# Shaping a nanobody against a nucleotidyltransferase domain protein

The target is a polymerase beta nucleotidyltransferase domain-containing protein from Bacteroidales. Its binding site spans helices and neighboring strands, mixing hydrophobic side chains with charged ones.

Target sequence: MPYGLTDIELQKLNEVFAANGRIEKVILYGSRAKGNFKPFSDVDITLVGPSLSREDYHLILQEIDDLLLPYRFDISLYHSLKNPDLIDHIDRRGIEIYRR

Starting nanobody: QVQLVESGGGSVQAGGSLRLSCAASGRTSGLFFMAWFRQAPGKERENVAVINLLRDRTYYAESVKGRFTISRDNAKNTVYLQMNSLKPEDTAVYYCAANDRFDGDISEEDRYDYWGQGTQVTVSS

Computed backbone of the complex, before any changes:
Amino acid sequence: MPYGLTDIELQKLNEVFAANGRIEKVILYGSRAKGNFKPFSDVDITLVGPSLSREDYHLILQEIDDLLLPYRFDISLYHSLKNPDLIDHIDRRGIEIYRR
Amino acid sequence: QVQLVESGGGSVQAGGSLRLSCAASGRTSGLFFMAWFRQAPGKERENVAVINLLRDRTYYAESVKGRFTISRDNAKNTVYLQMNSLKPEDTAVYYCAANDRFDGDISEEDRYDYWGQGTQVTVSS
Repeated sequence: MPYGLTDIELQKLNEVFAANGRIEKVILYGSRAKGNFKPFSDVDITLVGPSLSREDYHLILQEIDDLLLPYRFDISLYHSLKNPDLIDHIDRRGIEIYRR
Repeated sequence: QVQLVESGGGSVQAGGSLRLSCAASGRTSGLFFMAWFRQAPGKERENVAVINLLRDRTYYAESVKGRFTISRDNAKNTVYLQMNSLKPEDTAVYYCAANDRFDGDISEEDRYDYWGQGTQVTVSS
């Protein structure tokens, strides 16, 4: 179970990502990427795609929510991140879970 | 499918400066990070500096902070390492590295799939 997600759960997520051609990569970070997560830790992901819009972002959030997976997702756009400590963490510890 | 070619190495006295260049060619559009590593005789290869090509963020090994600067020329797919206040312990073969994936620590050599052949830097006292 990579990152505490089943193969089926990962497949469902990847189908959402693949449906949007403006997503180039999806990066997992935080406790699940480090391997020190609890079973119900947030799933922290950031979407890489410089042409992703706020409309794309909101639609992707809706589609993931519609999967009814038993996790809280913390989803961001990589190009919009402002916190330098967060950007450093993603750069140093991030794991690519999807590539277009 | 990415080729990296280093240049700018040479000999210099302690306190001097050198500028290394790393030219990338091939399928460079997907590159995420480029980095400089170095290997002194009898030692393990170590990270010196990393640049995030998407955000222009830079990261440095503690031993070179304030003395070395990594930068890039977007138009030429070239990354530079400006090395100032050089010390004899900076003597090493310097390697350029690049990757197009997010997997693991940016300071670890296993993260990088593409490597140059290296350029020798020698700092005499």

Numbering is sequential along each chain rather than following an antibody scheme. Each mutant is compared with the parent sequence, meaning the best design so far. However plausible they look, all structures and binding effects here are computed, not measured.

## CDR2 and CDR3 around target Y78

What do the nanobody edits R55→M and D110→S do? Predicted binding is improved, and both are kept. Binder R55 hydrogen-bonds to the target backbone at Y78, H79 and L81. Methionine gives up those bonds but stays against Y78 and reaches target I87. Position 110 makes no lasting contact either way, so hydrophobic fit is a likely, though unisolated, cause.

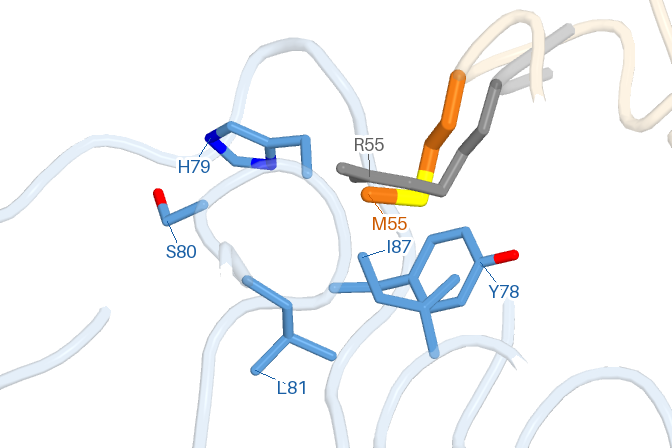
R55→M near target Y78, H79 and I87, with the old side chain gray, the new one orange and target residues blue. Dashes in these pictures mark polar contacts in a single prediction; the description keeps to bonds found in a majority of the models.

How does D100→M fare with F102→Y? Predicted affinity is lower. Binder D100's salt bridge to target R99 disappears, and methionine only grazes target K25. The tyrosine bonds to the target backbone at I90 and D91, but loses phenylalanine's backbone pairing with target E96. Either loss could matter.

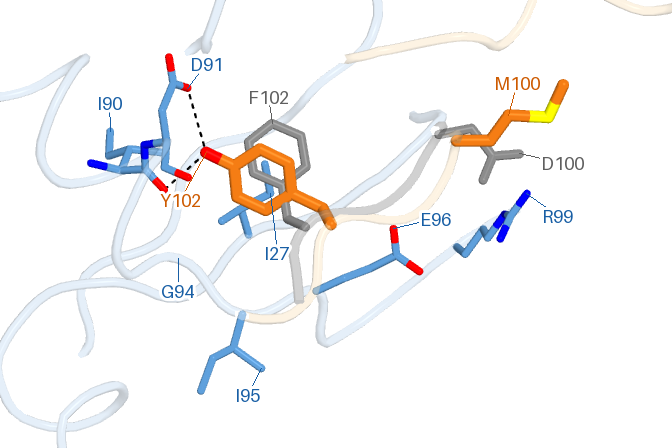
F102→Y and D100→M beside target I27, I90, E96 and R99.

What about L54→W with I106→D? This mutant is predicted to bind more weakly. Position 54 leaves target Y78 for E24, P50 and H79. Aspartate scarcely reaches target D91 and R92, where isoleucine rests, and its charge may be unwelcome beside D91.

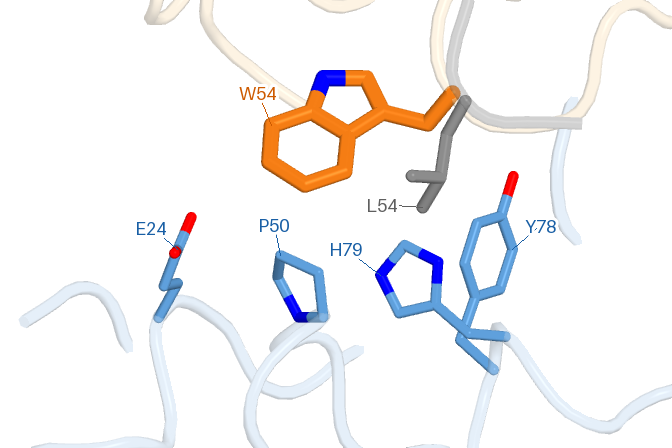
L54→W among target E24, P50, Y78 and H79.

And L54→M with S107→D? Predicted binding is stronger, so both edits join the parent sequence. Methionine keeps leucine's contact with target Y78 and adds V48, perhaps because its flexible chain adapts to the surface. Neither residue at 107 holds a steady contact here, though a contribution cannot be excluded.

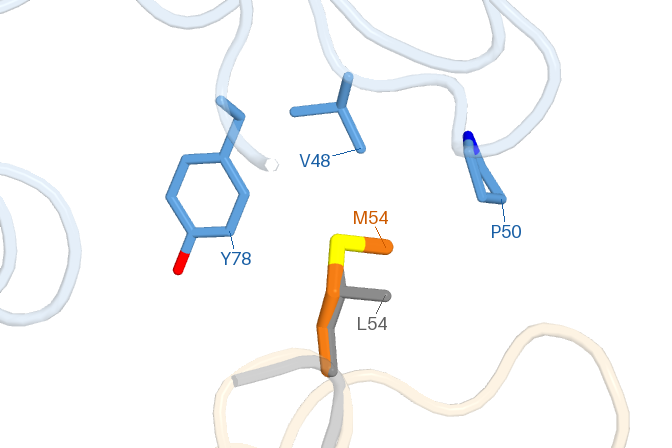
L54→M next to target V48, P50 and Y78.

## The target helix around D91 and the strands beside it

What follows from R57→L and I106→D? Predicted binding is greatly reduced, and the mutant has no reliable placement on the target. In the parent sequence, R57 lies against target P84 and I87 and forms a salt bridge with D88, which leucine cannot make. Losing I106's hydrophobic contact may compound this.

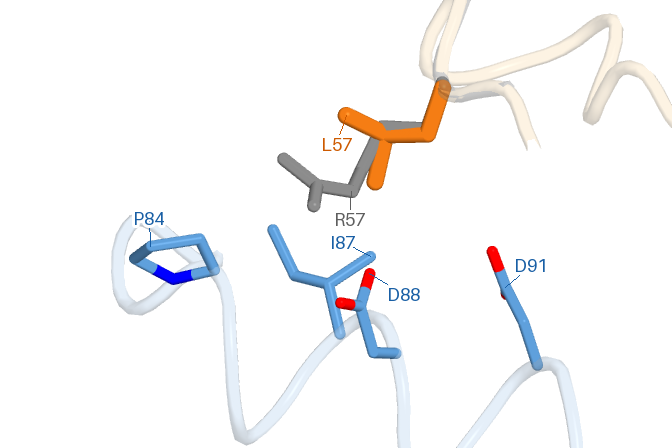
R57→L overlaid on the parent pose, near target P84, I87 and D88.

Does F32→D with F102→W change things? The pair is computed to be favorable and is carried forward. Position 32 trades contact with target K25, V48 and Y78 for a salt bridge to K25. Tryptophan keeps target I27, I90 and the E96 backbone pairing, and extends to Y78, D91 and G94. Together these gains seem to outweigh binder D100's lost hydrogen bond to target K25 and salt bridge to R99.

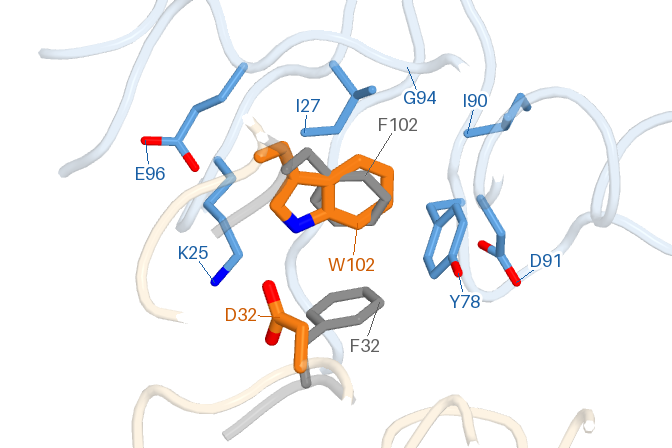
F102→W and F32→D with target K25, I27, Y78, I90 and E96.

How do M54→F and Y59→R compare with this parent sequence? Predicted affinity is far lower, with no dependable bound structure. Binder M54 touches target Y78, while binder Y59 hydrogen-bonds to target D88 and D91 and leans on R92. Arginine might suit the two acids, but it lacks the ring and could repel R92.

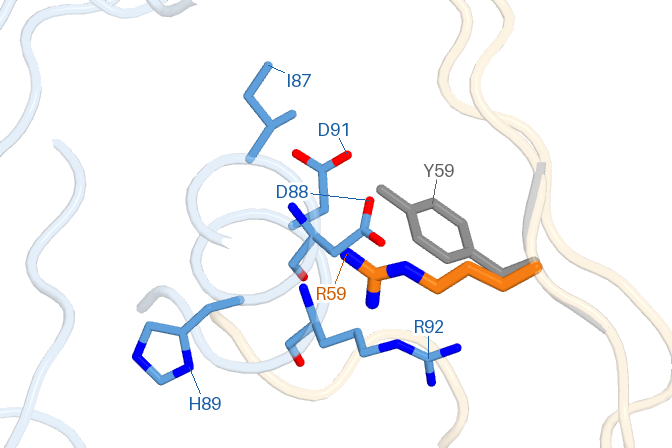
Y59→R overlaid on the parent pose, beside target D88, D91 and R92.

What happens with M55→L and D100→N? Predicted binding is essentially unchanged, and the parent sequence stays. Leucine keeps target Y78 but not I87, while binder D105 and D107 gain salt bridges to target R92. Asparagine preserves the bond to target R99, as expected for a contact made through the binder's backbone.

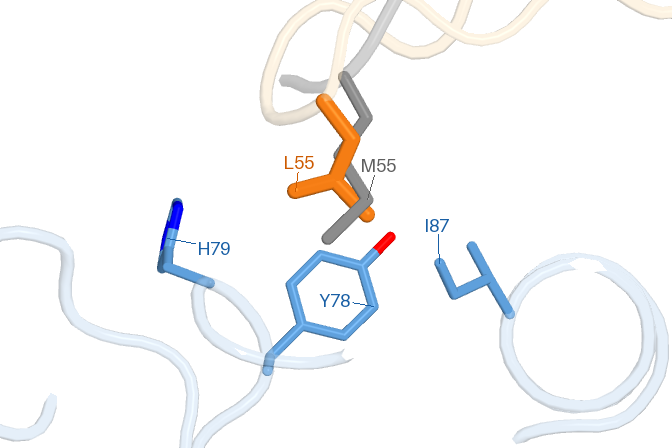
M55→L near target Y78, H79 and I87.

What of M55→F plus Y59→K? Predicted binding is much weaker. Phenylalanine meets target Y78 and I87 just as methionine does, so suspicion falls on lysine. It loses tyrosine's hydrogen bonds and puts a positive charge near target R92.

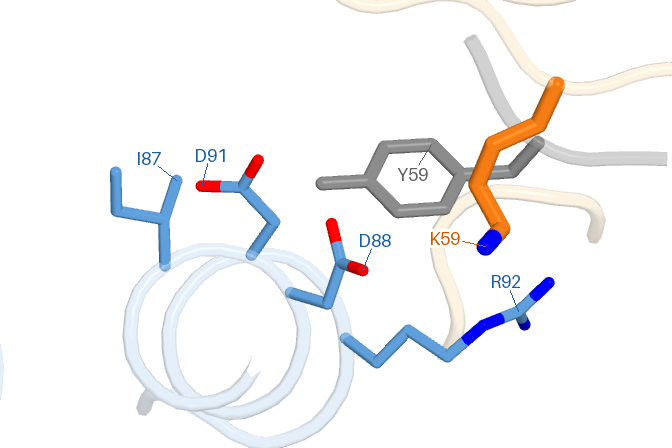
Y59→K beside target D88, D91 and R92.

Where does returning to earlier residues with M54→L and W102→F lead? Predicted binding is reduced. Leucine still touches target Y78, but the smaller ring at 102 no longer covers target G94 and E96, although the backbone pairing survives. Binder D32 also sits near the like-charged target E96.

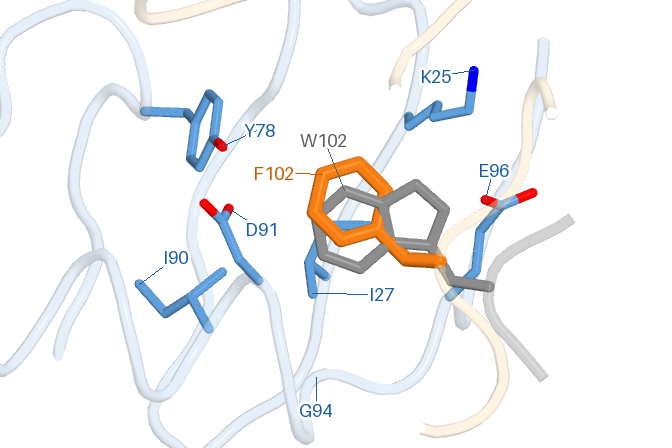
W102→F among target I27, I90, G94 and E96.

## The helix face at target D88, D91 and R92

How does the nanobody respond to Y59→L and I106→Y? It is predicted to bind far more weakly. Leucine only brushes target D88, giving up Y59's hydrogen bonds. The new tyrosine at 106 bonds to target D88 and R92 but loses isoleucine's backbone pairing with R92, and apparently cannot stand in for Y59.

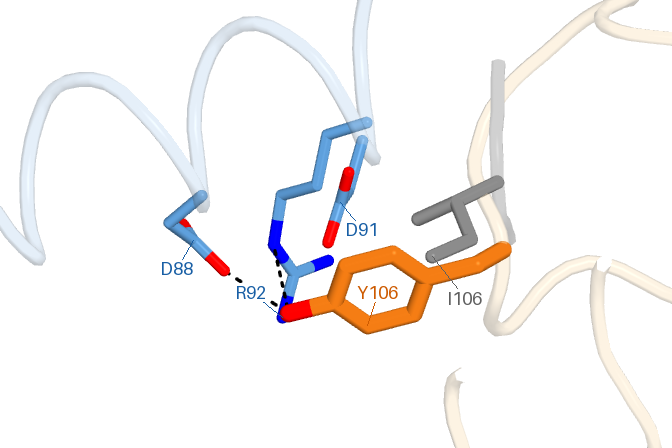
I106→Y against target D88, D91 and R92.

What if I106→Y comes with R101→S instead? Predicted affinity is much lower, and no trustworthy pose emerges. Binder R101 only skims target E96 and R99, whereas I106 sits against target D91 and R92. The bulkier ring is a suspect, but contacts cannot settle it.

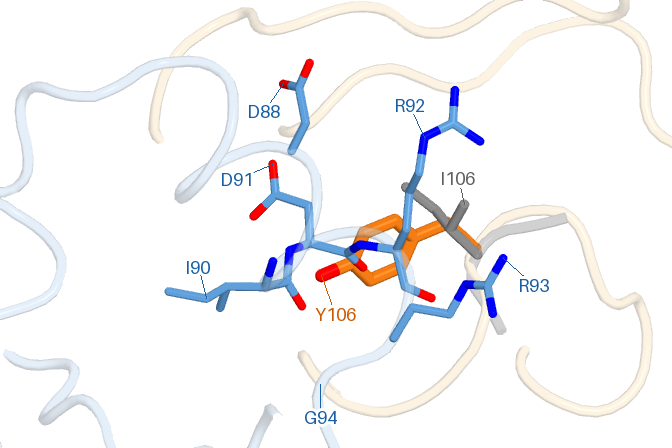
I106→Y overlaid on the parent pose, near target D91, R92 and R93.

What do Y59→G and D100→N bring? They are computed to be unfavorable. Glycine keeps none of tyrosine's contacts, and binder R57 loses its salt bridge to target D88. N100 retains the backbone bond to target R99 and appears in the earlier neutral mutant, which points toward the missing tyrosine.

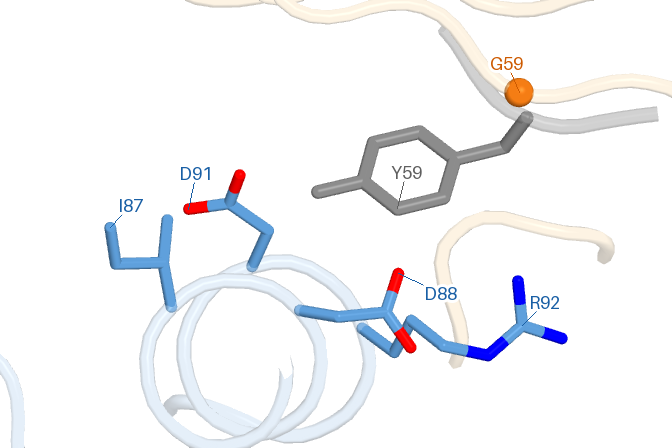
Y59→G beside target D88, D91 and R92.

How about Y59→W with R101→S? Predicted binding is weaker. Tryptophan bonds to target D88 and touches D91, but lacks tyrosine's hydrogen bond to D91 and its contact with R92. Serine gives up only marginal contacts, suggesting that an aromatic ring alone is not enough at 59.

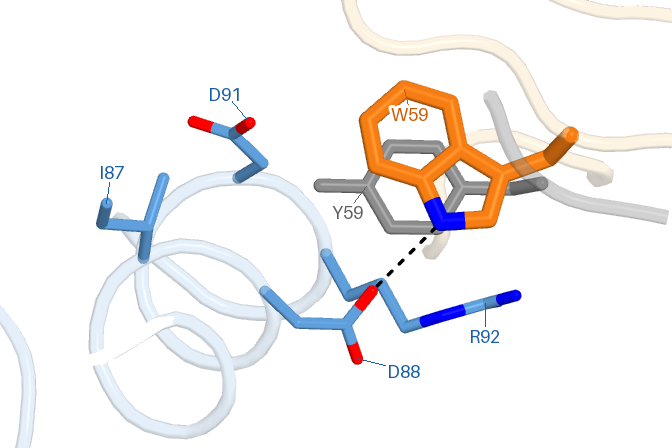
Y59→W with target D88, D91 and R92.

## Across helix and strands, from target K25 to E96

What results from W102→Y and I106→D? Predicted binding is sharply reduced, leaving the bound arrangement uncertain. The edits shrink the ring that covers target I27 and I90 and replace a hydrophobic neighbor of target D91 with an acid. Their effects cannot be separated.

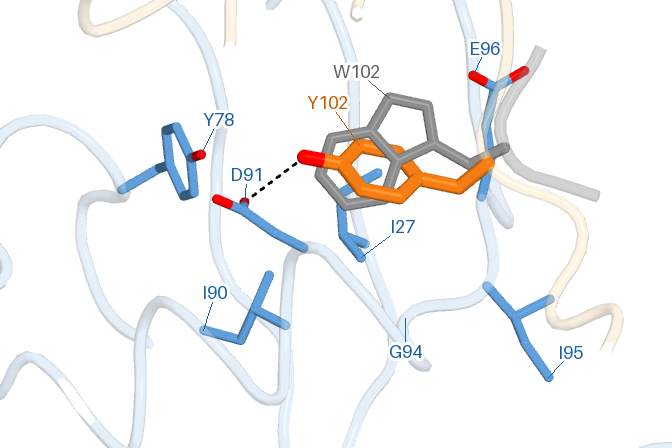
W102→Y among target I27, Y78, I90 and E96.

How does F33→L combine with Y59→W? The pair is computed to be strongly unfavorable, with no convincing pose. Binder F33 and Y59 both rest on target D91 in the parent sequence, so changing both may undermine that shared contact.

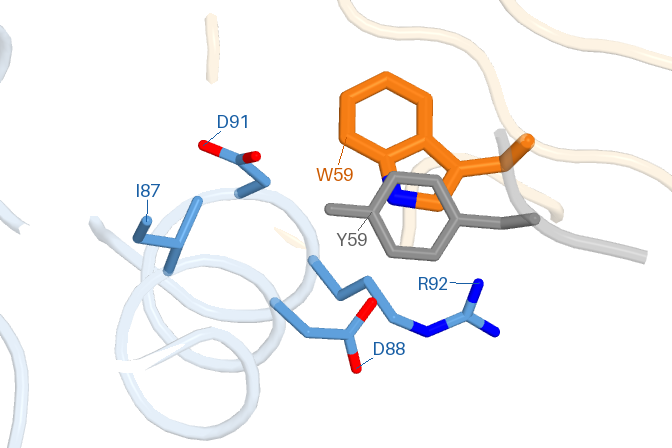
Y59→W near target I87, D88, D91 and R92.

And M55→I with Y59→N? Predicted affinity is far lower, and the mutant cannot be placed reliably. Asparagine is probably too short to reproduce tyrosine's contacts along the helix. Branched isoleucine may also fit target Y78 and I87 differently from methionine.

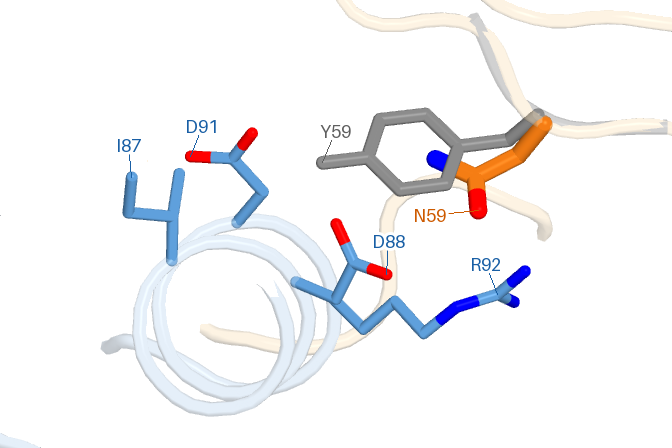
Y59→N overlaid on the parent pose, beside target D88, D91 and R92.

What is the effect of D32→F and W102→A? This mutant is predicted to bind much more weakly. Phenylalanine exchanges the salt bridge for contact with target K25, V48 and Y78. Alanine keeps only target I27 and a backbone hydrogen bond to E96, and the lost ring coverage is a likely contributor.

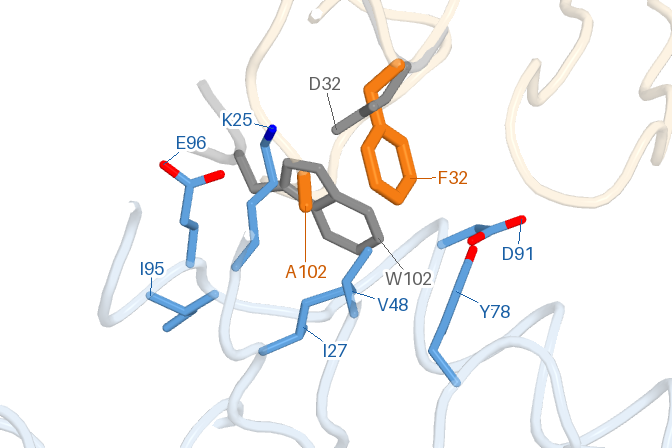
W102→A and D32→F with target K25, I27, Y78 and E96.

## What this target wants

The best design carries F32→D, L54→M, R55→M, F102→W, S107→D and D110→S. Its predicted binding is much stronger than the starting nanobody's, with moderate confidence in the modelled interface.

Final nanobody: QVQLVESGGGSVQAGGSLRLSCAASGRTSGLDFMAWFRQAPGKERENVAVINLMMDRTYYAESVKGRFTISRDNAKNTVYLQMNSLKPEDTAVYYCAANDRWDGDIDEESRYDYWGQGTQVTVSS

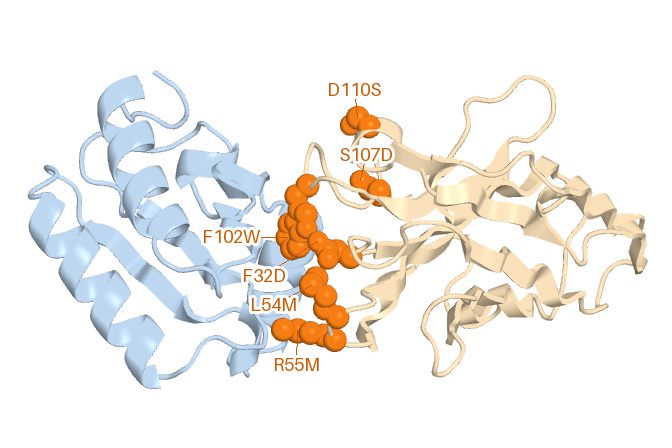
The final complex, with the target pale blue, the binder pale orange and side chains that differ from the start as orange spheres.

Because the edits come in pairs, preferences at single positions are inferences. The predictions favor two aromatic anchors on the binder. W102 spreads across target I27, Y78, I90 and G94 while pairing its backbone with E96. Y59 lays its ring on the target helix and hydrogen-bonds to both D88 and D91.

Around these, the predictions favor flexible hydrophobic side chains at binder 54 and 55 against target Y78, and an acid at binder 32 facing target K25. They also favor keeping binder R57 paired with target D88, binder F33 on target D91, and binder I106 against target D91 and R92.

They argue against replacing binder Y59, shrinking W102, putting aspartate or tyrosine at 106, or placing a large aromatic ring at 54. Every mutant with one of those edits has weaker predicted binding.